# Shaping a minibinder against a SunI-like protein

The target is a sublancin immunity protein SunI-like PH domain-containing protein from Oceanobacillus, possibly a single domain of it: MFDVKVIKEEDKIVIKWQLQKIKIPISEIMDVTNDESYAGEDKTANRIGYPYGTTDRIHIKTIKSNYIIYTSIGSVKEKILAFIENQH

The starting design is a 70-residue minibinder: QNYEFLEADDDDEKFQKKLNDLNKIWNKLIDKVADKYPGDDKKADKEVFKLDKIYLKILFIIFLTFLANQ

Co-folded model of the target and the binder:
């Protein structure tokens, strides 16, 4: 309940948090990086999850909107990158 | 054009918009806590934990309203 889930649906990354779902077409993702600040440095990003008790801030830059994912699961960034690489 | 796609689980645009609006308020509160306790993540976590209870109550109200409209 308190951590986000990231899954792949065809050509999209789906970020699930509580009852919220964010769907990002992989073709729109420009960069996936870590952010080390507590709230994330990109104040314009759509933030998903709790910063409470989490160590990872994953910044996703897209053509349309930017996102910051708060997670305690250390492999979520690598999972997203694998989904992007396995697009084909 | 930059909005959530309609799917079986999240095809209610009003519901997802309310969740997005709540998330925007939540983001602003987190930013205020981070600014209040710069460099002190432990204190920031304690404050966010208190706010979490209020957030969950509002989330639950939004969910019940959604169910009532089904």

The site runs from the target's Gln18, Leu19 and Gln20, past its basic Lys43 and Arg47, to aromatic loops carrying Tyr38, Tyr50 and Tyr52. The binder covers it with two helices and an N-terminal loop.

All structures and binding outcomes here are computed predictions, untested by experiment. Each step mutates the incumbent, the best design so far, and is compared with it.

## The binder's loop and the start of helix 2

Problem 1. What does N2T, near the tip of the binder's loop, do?

Solution. Predicted binding is essentially unchanged, so Asn2 stays. It rests against the target's Lys64, whereas threonine finds no lasting partner, which suggests that this contact contributes little.

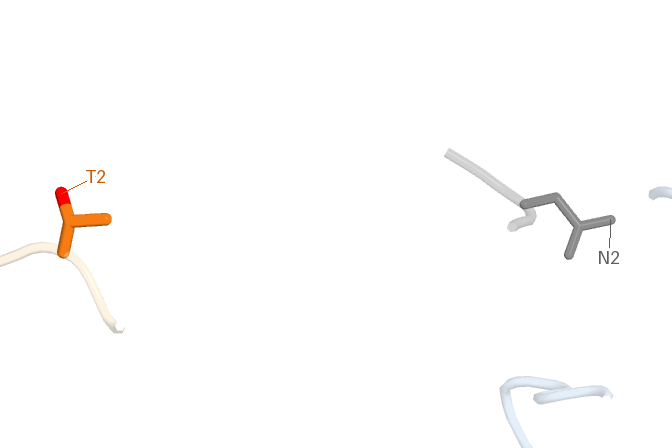
N2T, with the old binder laid onto the new pose, shows the old side chain in gray and the new in orange, with no target residue (blue in other close-ups) near enough to draw. Here and below, any dashes link polar atoms that lie close in one sampled model; the text follows the consensus of the predictions, so the two can differ.

Problem 2. How does A44R, in helix 2, fare?

Solution. It is expected to enhance affinity and becomes the incumbent. Both side chains touch the target's Tyr38, but arginine's long stem and flat guanidinium may cover the ring better. Contacts also move elsewhere: the binder's Val48 gains target Tyr50, and its Leu59 trades target Gln18 for Leu19. Binder Asn23 loses a hydrogen bond to the target's Arg47 backbone, and binder Ile30 leaves target Ala39.

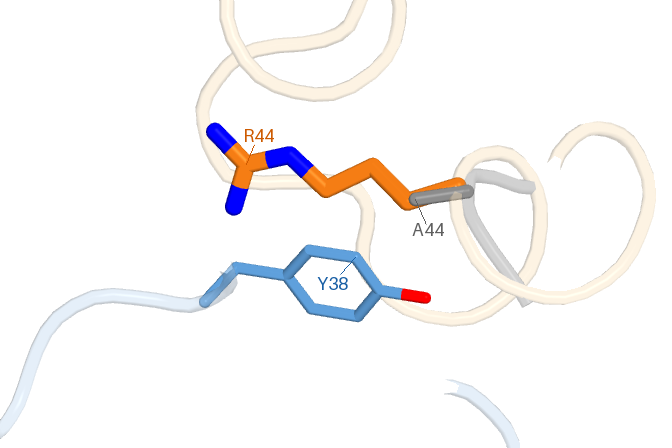
A44R is shown beside the target's Tyr38.

Problem 3. What follows from R44W at the same position?

Solution. The predicted loss is large, and Arg44 stays. Arginine lies against target Tyr38, but with tryptophan the binder cannot be placed reliably. A rigid double ring may not fit where a small alanine or flexible arginine does.

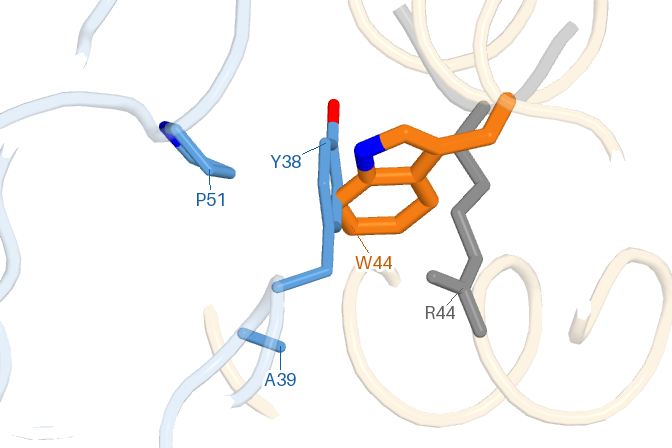
R44W is laid onto the earlier pose, with target Tyr38, Ala39 and Pro51.

## Around the target's Leu19, and the binder's loop

Problem 4. What happens when Q16R in helix 1 joins F63K in helix 2?

Solution. Computed binding goes down sharply, and neither mutation is kept. In the incumbent, Gln16 hydrogen-bonds to the backbone of target Leu19 and touches target Gln20, while the binder's Phe63 packs against that same leucine. The variant has no dependable pose. Either new positive charge could disturb this patch, and the step cannot separate them.

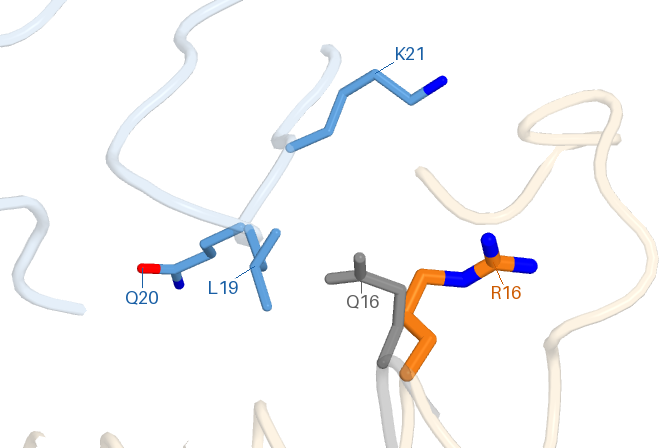
Q16R is laid onto the earlier pose, with target Leu19, Gln20 and Lys21.

Problem 5. What is the effect of Q16T alone?

Solution. Predicted binding is much weaker, so Gln16 remains. The variant's placement is uncertain. Threonine is polar too, but it is short and branched, and probably cannot reach the target's Leu19 backbone as glutamine does.

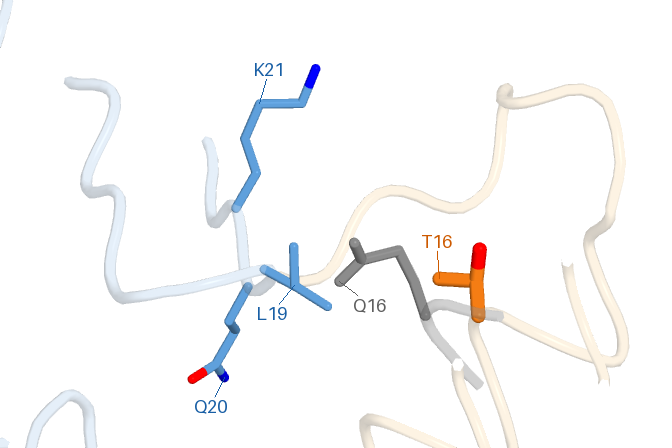
Q16T is overlaid on the earlier pose near target Leu19, Gln20 and Lys21.

Problem 6. How does the design respond to Y3I in its loop?

Solution. Computed binding holds level, and the incumbent stands. Neither side chain engages the target steadily. Binder Asp10 gains a salt bridge to target Lys21, and binder Asn23 a hydrogen bond to target Gln20, without evident benefit.

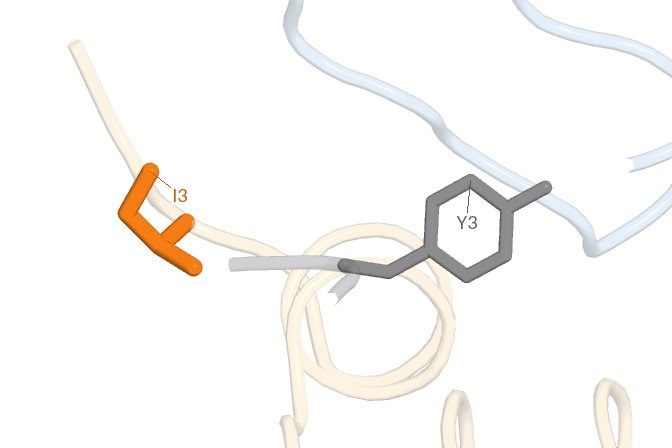
Y3I appears with the old binder laid onto the new pose and no target residue close enough to draw.

## Along the two helices

Problem 7. What do D41N and V48F, both in helix 2, do together?

Solution. Little change in affinity is expected, and the pair is not carried forward. Asn41 touches target Tyr38 as aspartate does. Phe48 keeps valine's contacts with target Tyr38, Pro51 and Tyr52 but loses Tyr50. The binder's Asp45 gives up backbone-mediated hydrogen bonds with target Tyr38 and Gly53, while its Ile30 gains target Arg47 and Tyr70. These exchanges may roughly cancel.

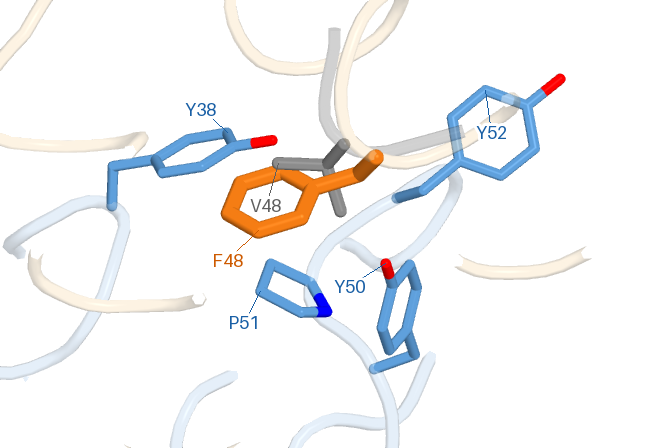
V48F is shown among target Tyr38, Tyr50, Pro51 and Tyr52.

Problem 8. What comes of L19R in the binder's helix 1?

Solution. Predicted binding is about the same, and the incumbent is retained. The binder's leucine packs against the target's own Leu19, whereas arginine hydrogen-bonds to target Gln18. The pose shifts, and binder Phe15, Gln16 and Leu59 lose contacts with target Leu19. The new arrangement seems to be an even trade.

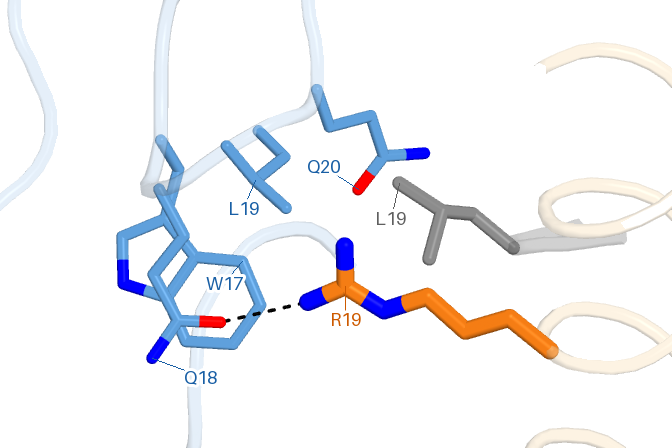
L19R is shown with target Trp17, Gln18, Leu19 and Gln20.

Problem 9. How does D45F, in helix 2, compare with the incumbent?

Solution. It is expected to reduce affinity greatly and is dropped. Asp45 hydrogen-bonds to target Tyr38 and the backbone of target Gly53, and nestles against the target's Tyr38 and Tyr52. No reliable pose emerges with phenylalanine. Despite the aromatic surroundings, this spot appears to need a compact hydrogen-bond acceptor.

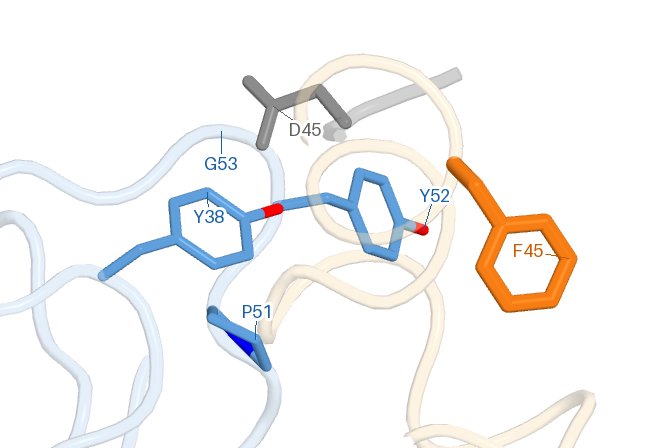
D45F is laid onto the earlier pose, with target Tyr38, Pro51, Tyr52 and Gly53.

Problem 10. What results from combining Y3I in the loop with Q16R in helix 1?

Solution. A large predicted loss rules out the pair. Binder Tyr3 has no steady contact to lose, whereas Gln16 bonds to the target's Leu19 backbone, and the variant cannot be positioned with confidence. Since Y3I alone is neutral, Q16R is the likely cause. Arginine has reach, but perhaps the wrong geometry or charge beside target Lys21.

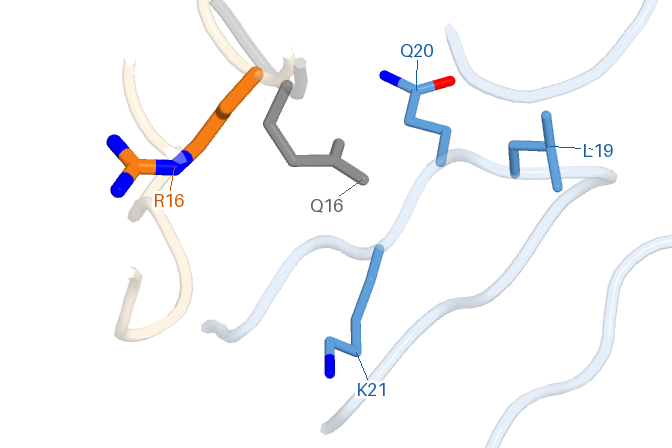
Q16R is superimposed on the earlier pose beside target Leu19, Gln20 and Lys21.

Problem 11. What happens with D31E in helix 1 and V48M in helix 2?

Solution. Computed binding goes down, and both are set aside. The incumbent's Asp31 forms salt bridges with target Lys43 and Arg47, and its Val48 sits among the target's tyrosines and Pro51. The mutations preserve charge and hydrophobicity, so added length may be the trouble. With the pose in doubt, neither can be singled out.

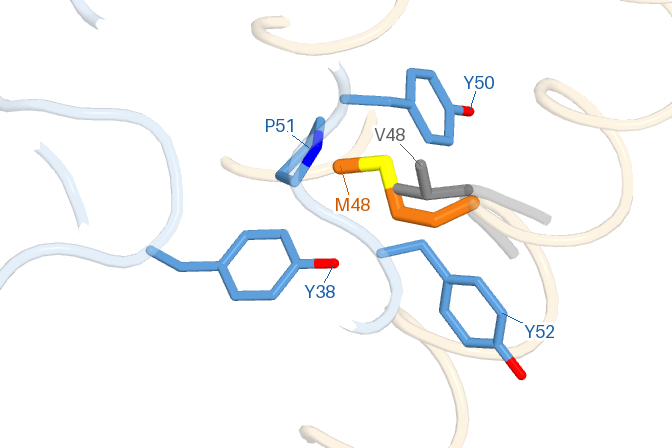
V48M is shown with target Tyr38, Tyr50, Pro51 and Tyr52.

Problem 12. How do F5D in the loop and D31Q in helix 1 fare?

Solution. Predicted binding is weaker, so the incumbent continues. Binder Phe5 has no regular partner here, while neutral glutamine cannot reproduce Asp31's salt bridges to target Lys43 and Arg47. That is a plausible cause, but the variant's pose is unreliable and F5D may contribute.

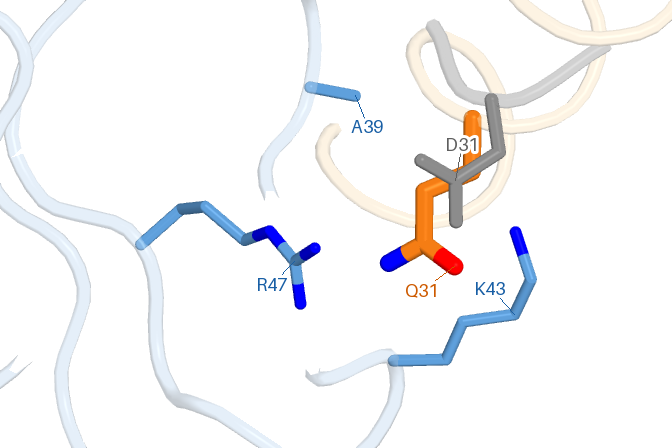
D31Q is shown near target Ala39, Lys43 and Arg47.

Problem 13. What does N23T, midway along helix 1, do?

Solution. It brings a large predicted loss and is discarded. Asn23 only grazes target Gln20, and the threonine variant has no trustworthy pose. The contacts do not explain an effect this large.

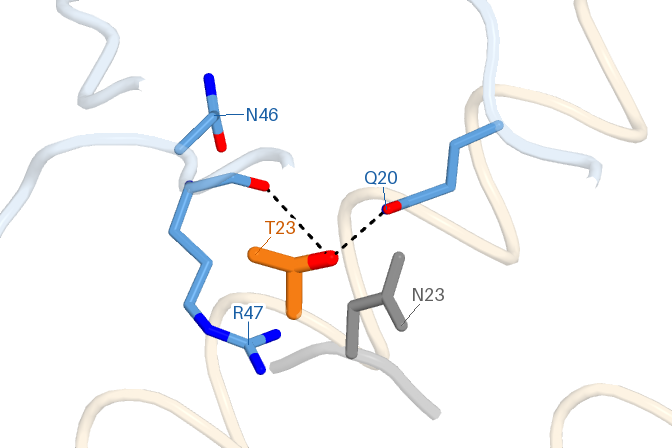
N23T is shown with target Gln20, Asn46 and Arg47.

## Around the target's Gln18

Problem 14. What follows when L19I in helix 1 accompanies Y55R in helix 2?

Solution. Predicted binding is much stronger, and this variant becomes the incumbent. Binder Ile19 keeps leucine's contact with target Leu19 and adds Gln20. Where Tyr55 lies against target Tyr50, Arg55 instead packs against target Trp17 and hydrogen-bonds to target Gln18, possibly helped by a cation's attraction to an aromatic ring.

The binder's loop also engages, with Phe5 meeting target Leu19 and Leu6 meeting target Phe2 and Gln18. Neither mutation is tested alone, so the credit belongs to the pair.

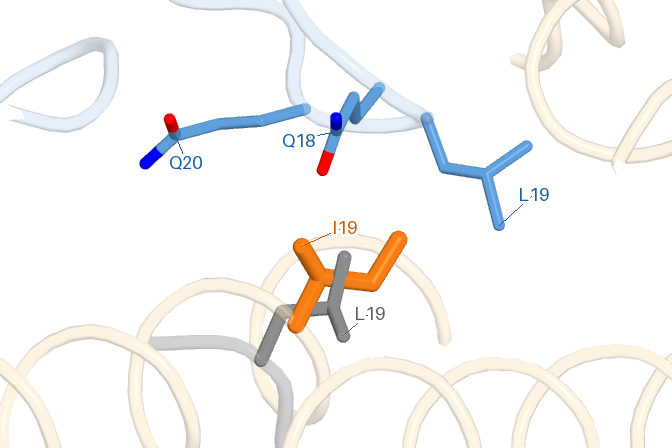
L19I is shown beside target Gln18, Leu19 and Gln20.

Problem 15. What is the effect of L6M in the binder's loop?

Solution. The mutation is expected to reduce affinity, and Leu6 stays. Methionine does not maintain leucine's contacts with target Phe2 and Gln18. Its neighbours loosen too: binder Phe5 leaves target Leu19, binder Glu7 leaves target Phe2, and binder Asp9 loses its salt bridge to target Lys16. A new contact between binder Arg55 and target Tyr50 apparently cannot compensate.

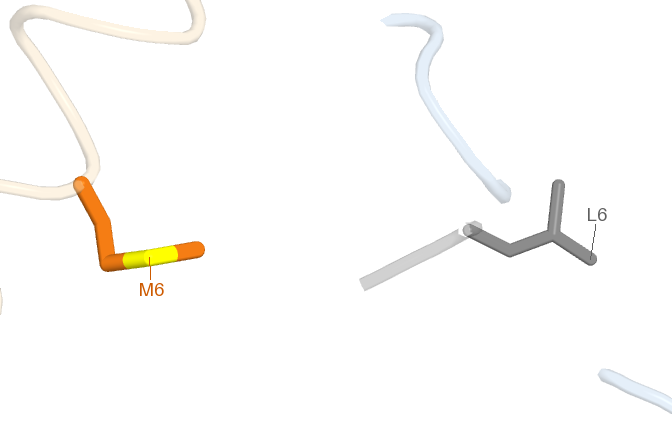
L6M appears with the old binder laid onto the new pose and no target residue within drawing distance.

Problem 16. And what about L6V?

Solution. Computed binding goes down here too, so valine is rejected. It has no steady contact in place of leucine's with target Phe2 and Gln18. Binder Phe5 and Glu7 again disengage, and Asp9 loses its bridge to target Lys21. Since both flexible methionine and short valine do worse, leucine's particular shape probably anchors the loop.

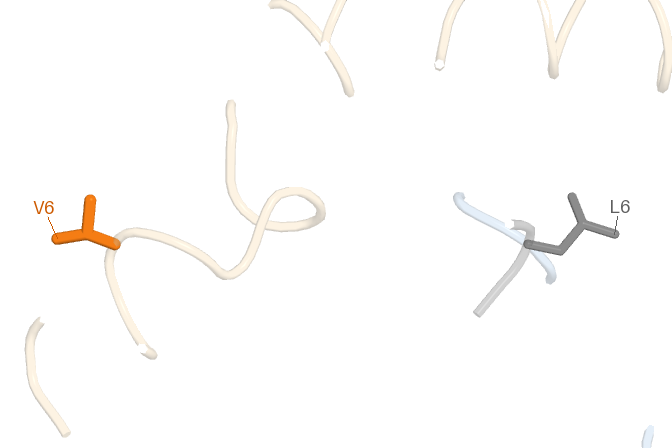
L6V is shown with the old binder overlaid on the new pose and no target residue near enough to include.

## Beside the target's Asn46

Problem 17. How does K24N, in helix 1, affect the design?

Solution. Expected affinity scarcely moves, and Lys24 is kept. Lysine only brushes target Asn46, and asparagine makes no lasting contact, consistent with a peripheral position. Binder Trp26 loses its contact with target Tyr50 at no apparent cost.

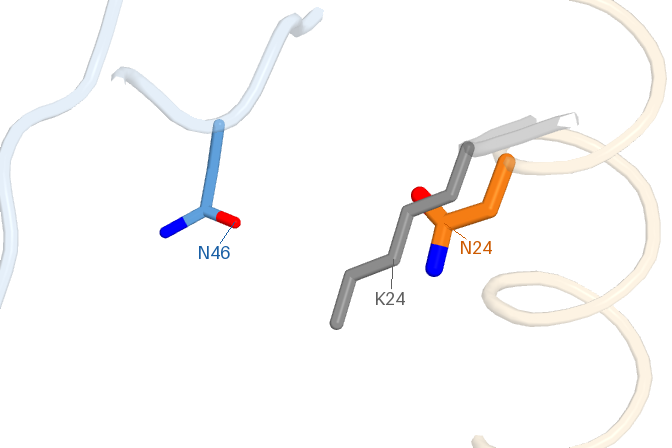
K24N is shown beside the target's Asn46.

## The whole interface

The best design comes from step 14 and carries L19I, A44R and Y55R, with a large predicted gain over the start: QNYEFLEADDDDEKFQKKINDLNKIWNKLIDKVADKYPGDDKKRDKEVFKLDKIRLKILFIIFLTFLANQ

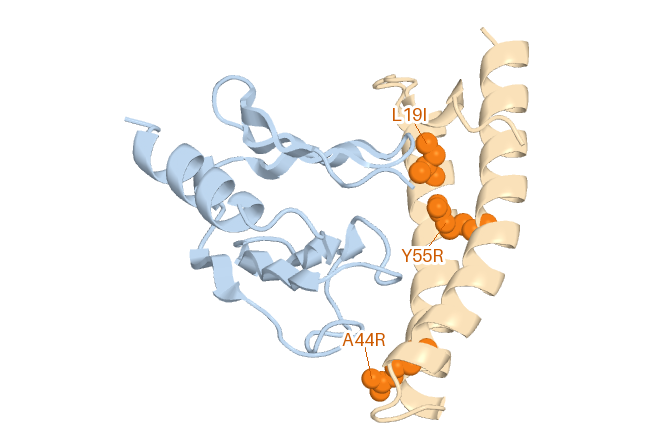
The final complex shows the target in pale blue and the binder in pale orange, with side chains that differ from the start as orange spheres.

Around the target's Leu19, the predictions favor hydrophobic cover from binder Phe5, Phe15, Ile19, Leu59 and Phe63, with glutamine at binder position 16 reaching the target's backbone. Ile19 is favored together with Arg55, which meets target Trp17 and Gln18. Leucine at binder position 6 appears to hold the loop against target Phe2, while the loop's Asp9 and Asp11 pair with target lysines.

At the target's aromatic loops, the predictions favor a binder with flexible Arg44, compact, hydrogen-bonding Asp45 and a hydrophobic residue at position 48. The binder's acidic Asp31 complements target Lys43 and Arg47, although it is varied only alongside other mutations.

The predictions argue against bulky aromatics at binder positions 44 and 45, arginine or threonine at 16, threonine at 23, and methionine or valine at 6. On this target, keeping a side chain's chemical class is often not enough, because its length and shape also appear to matter.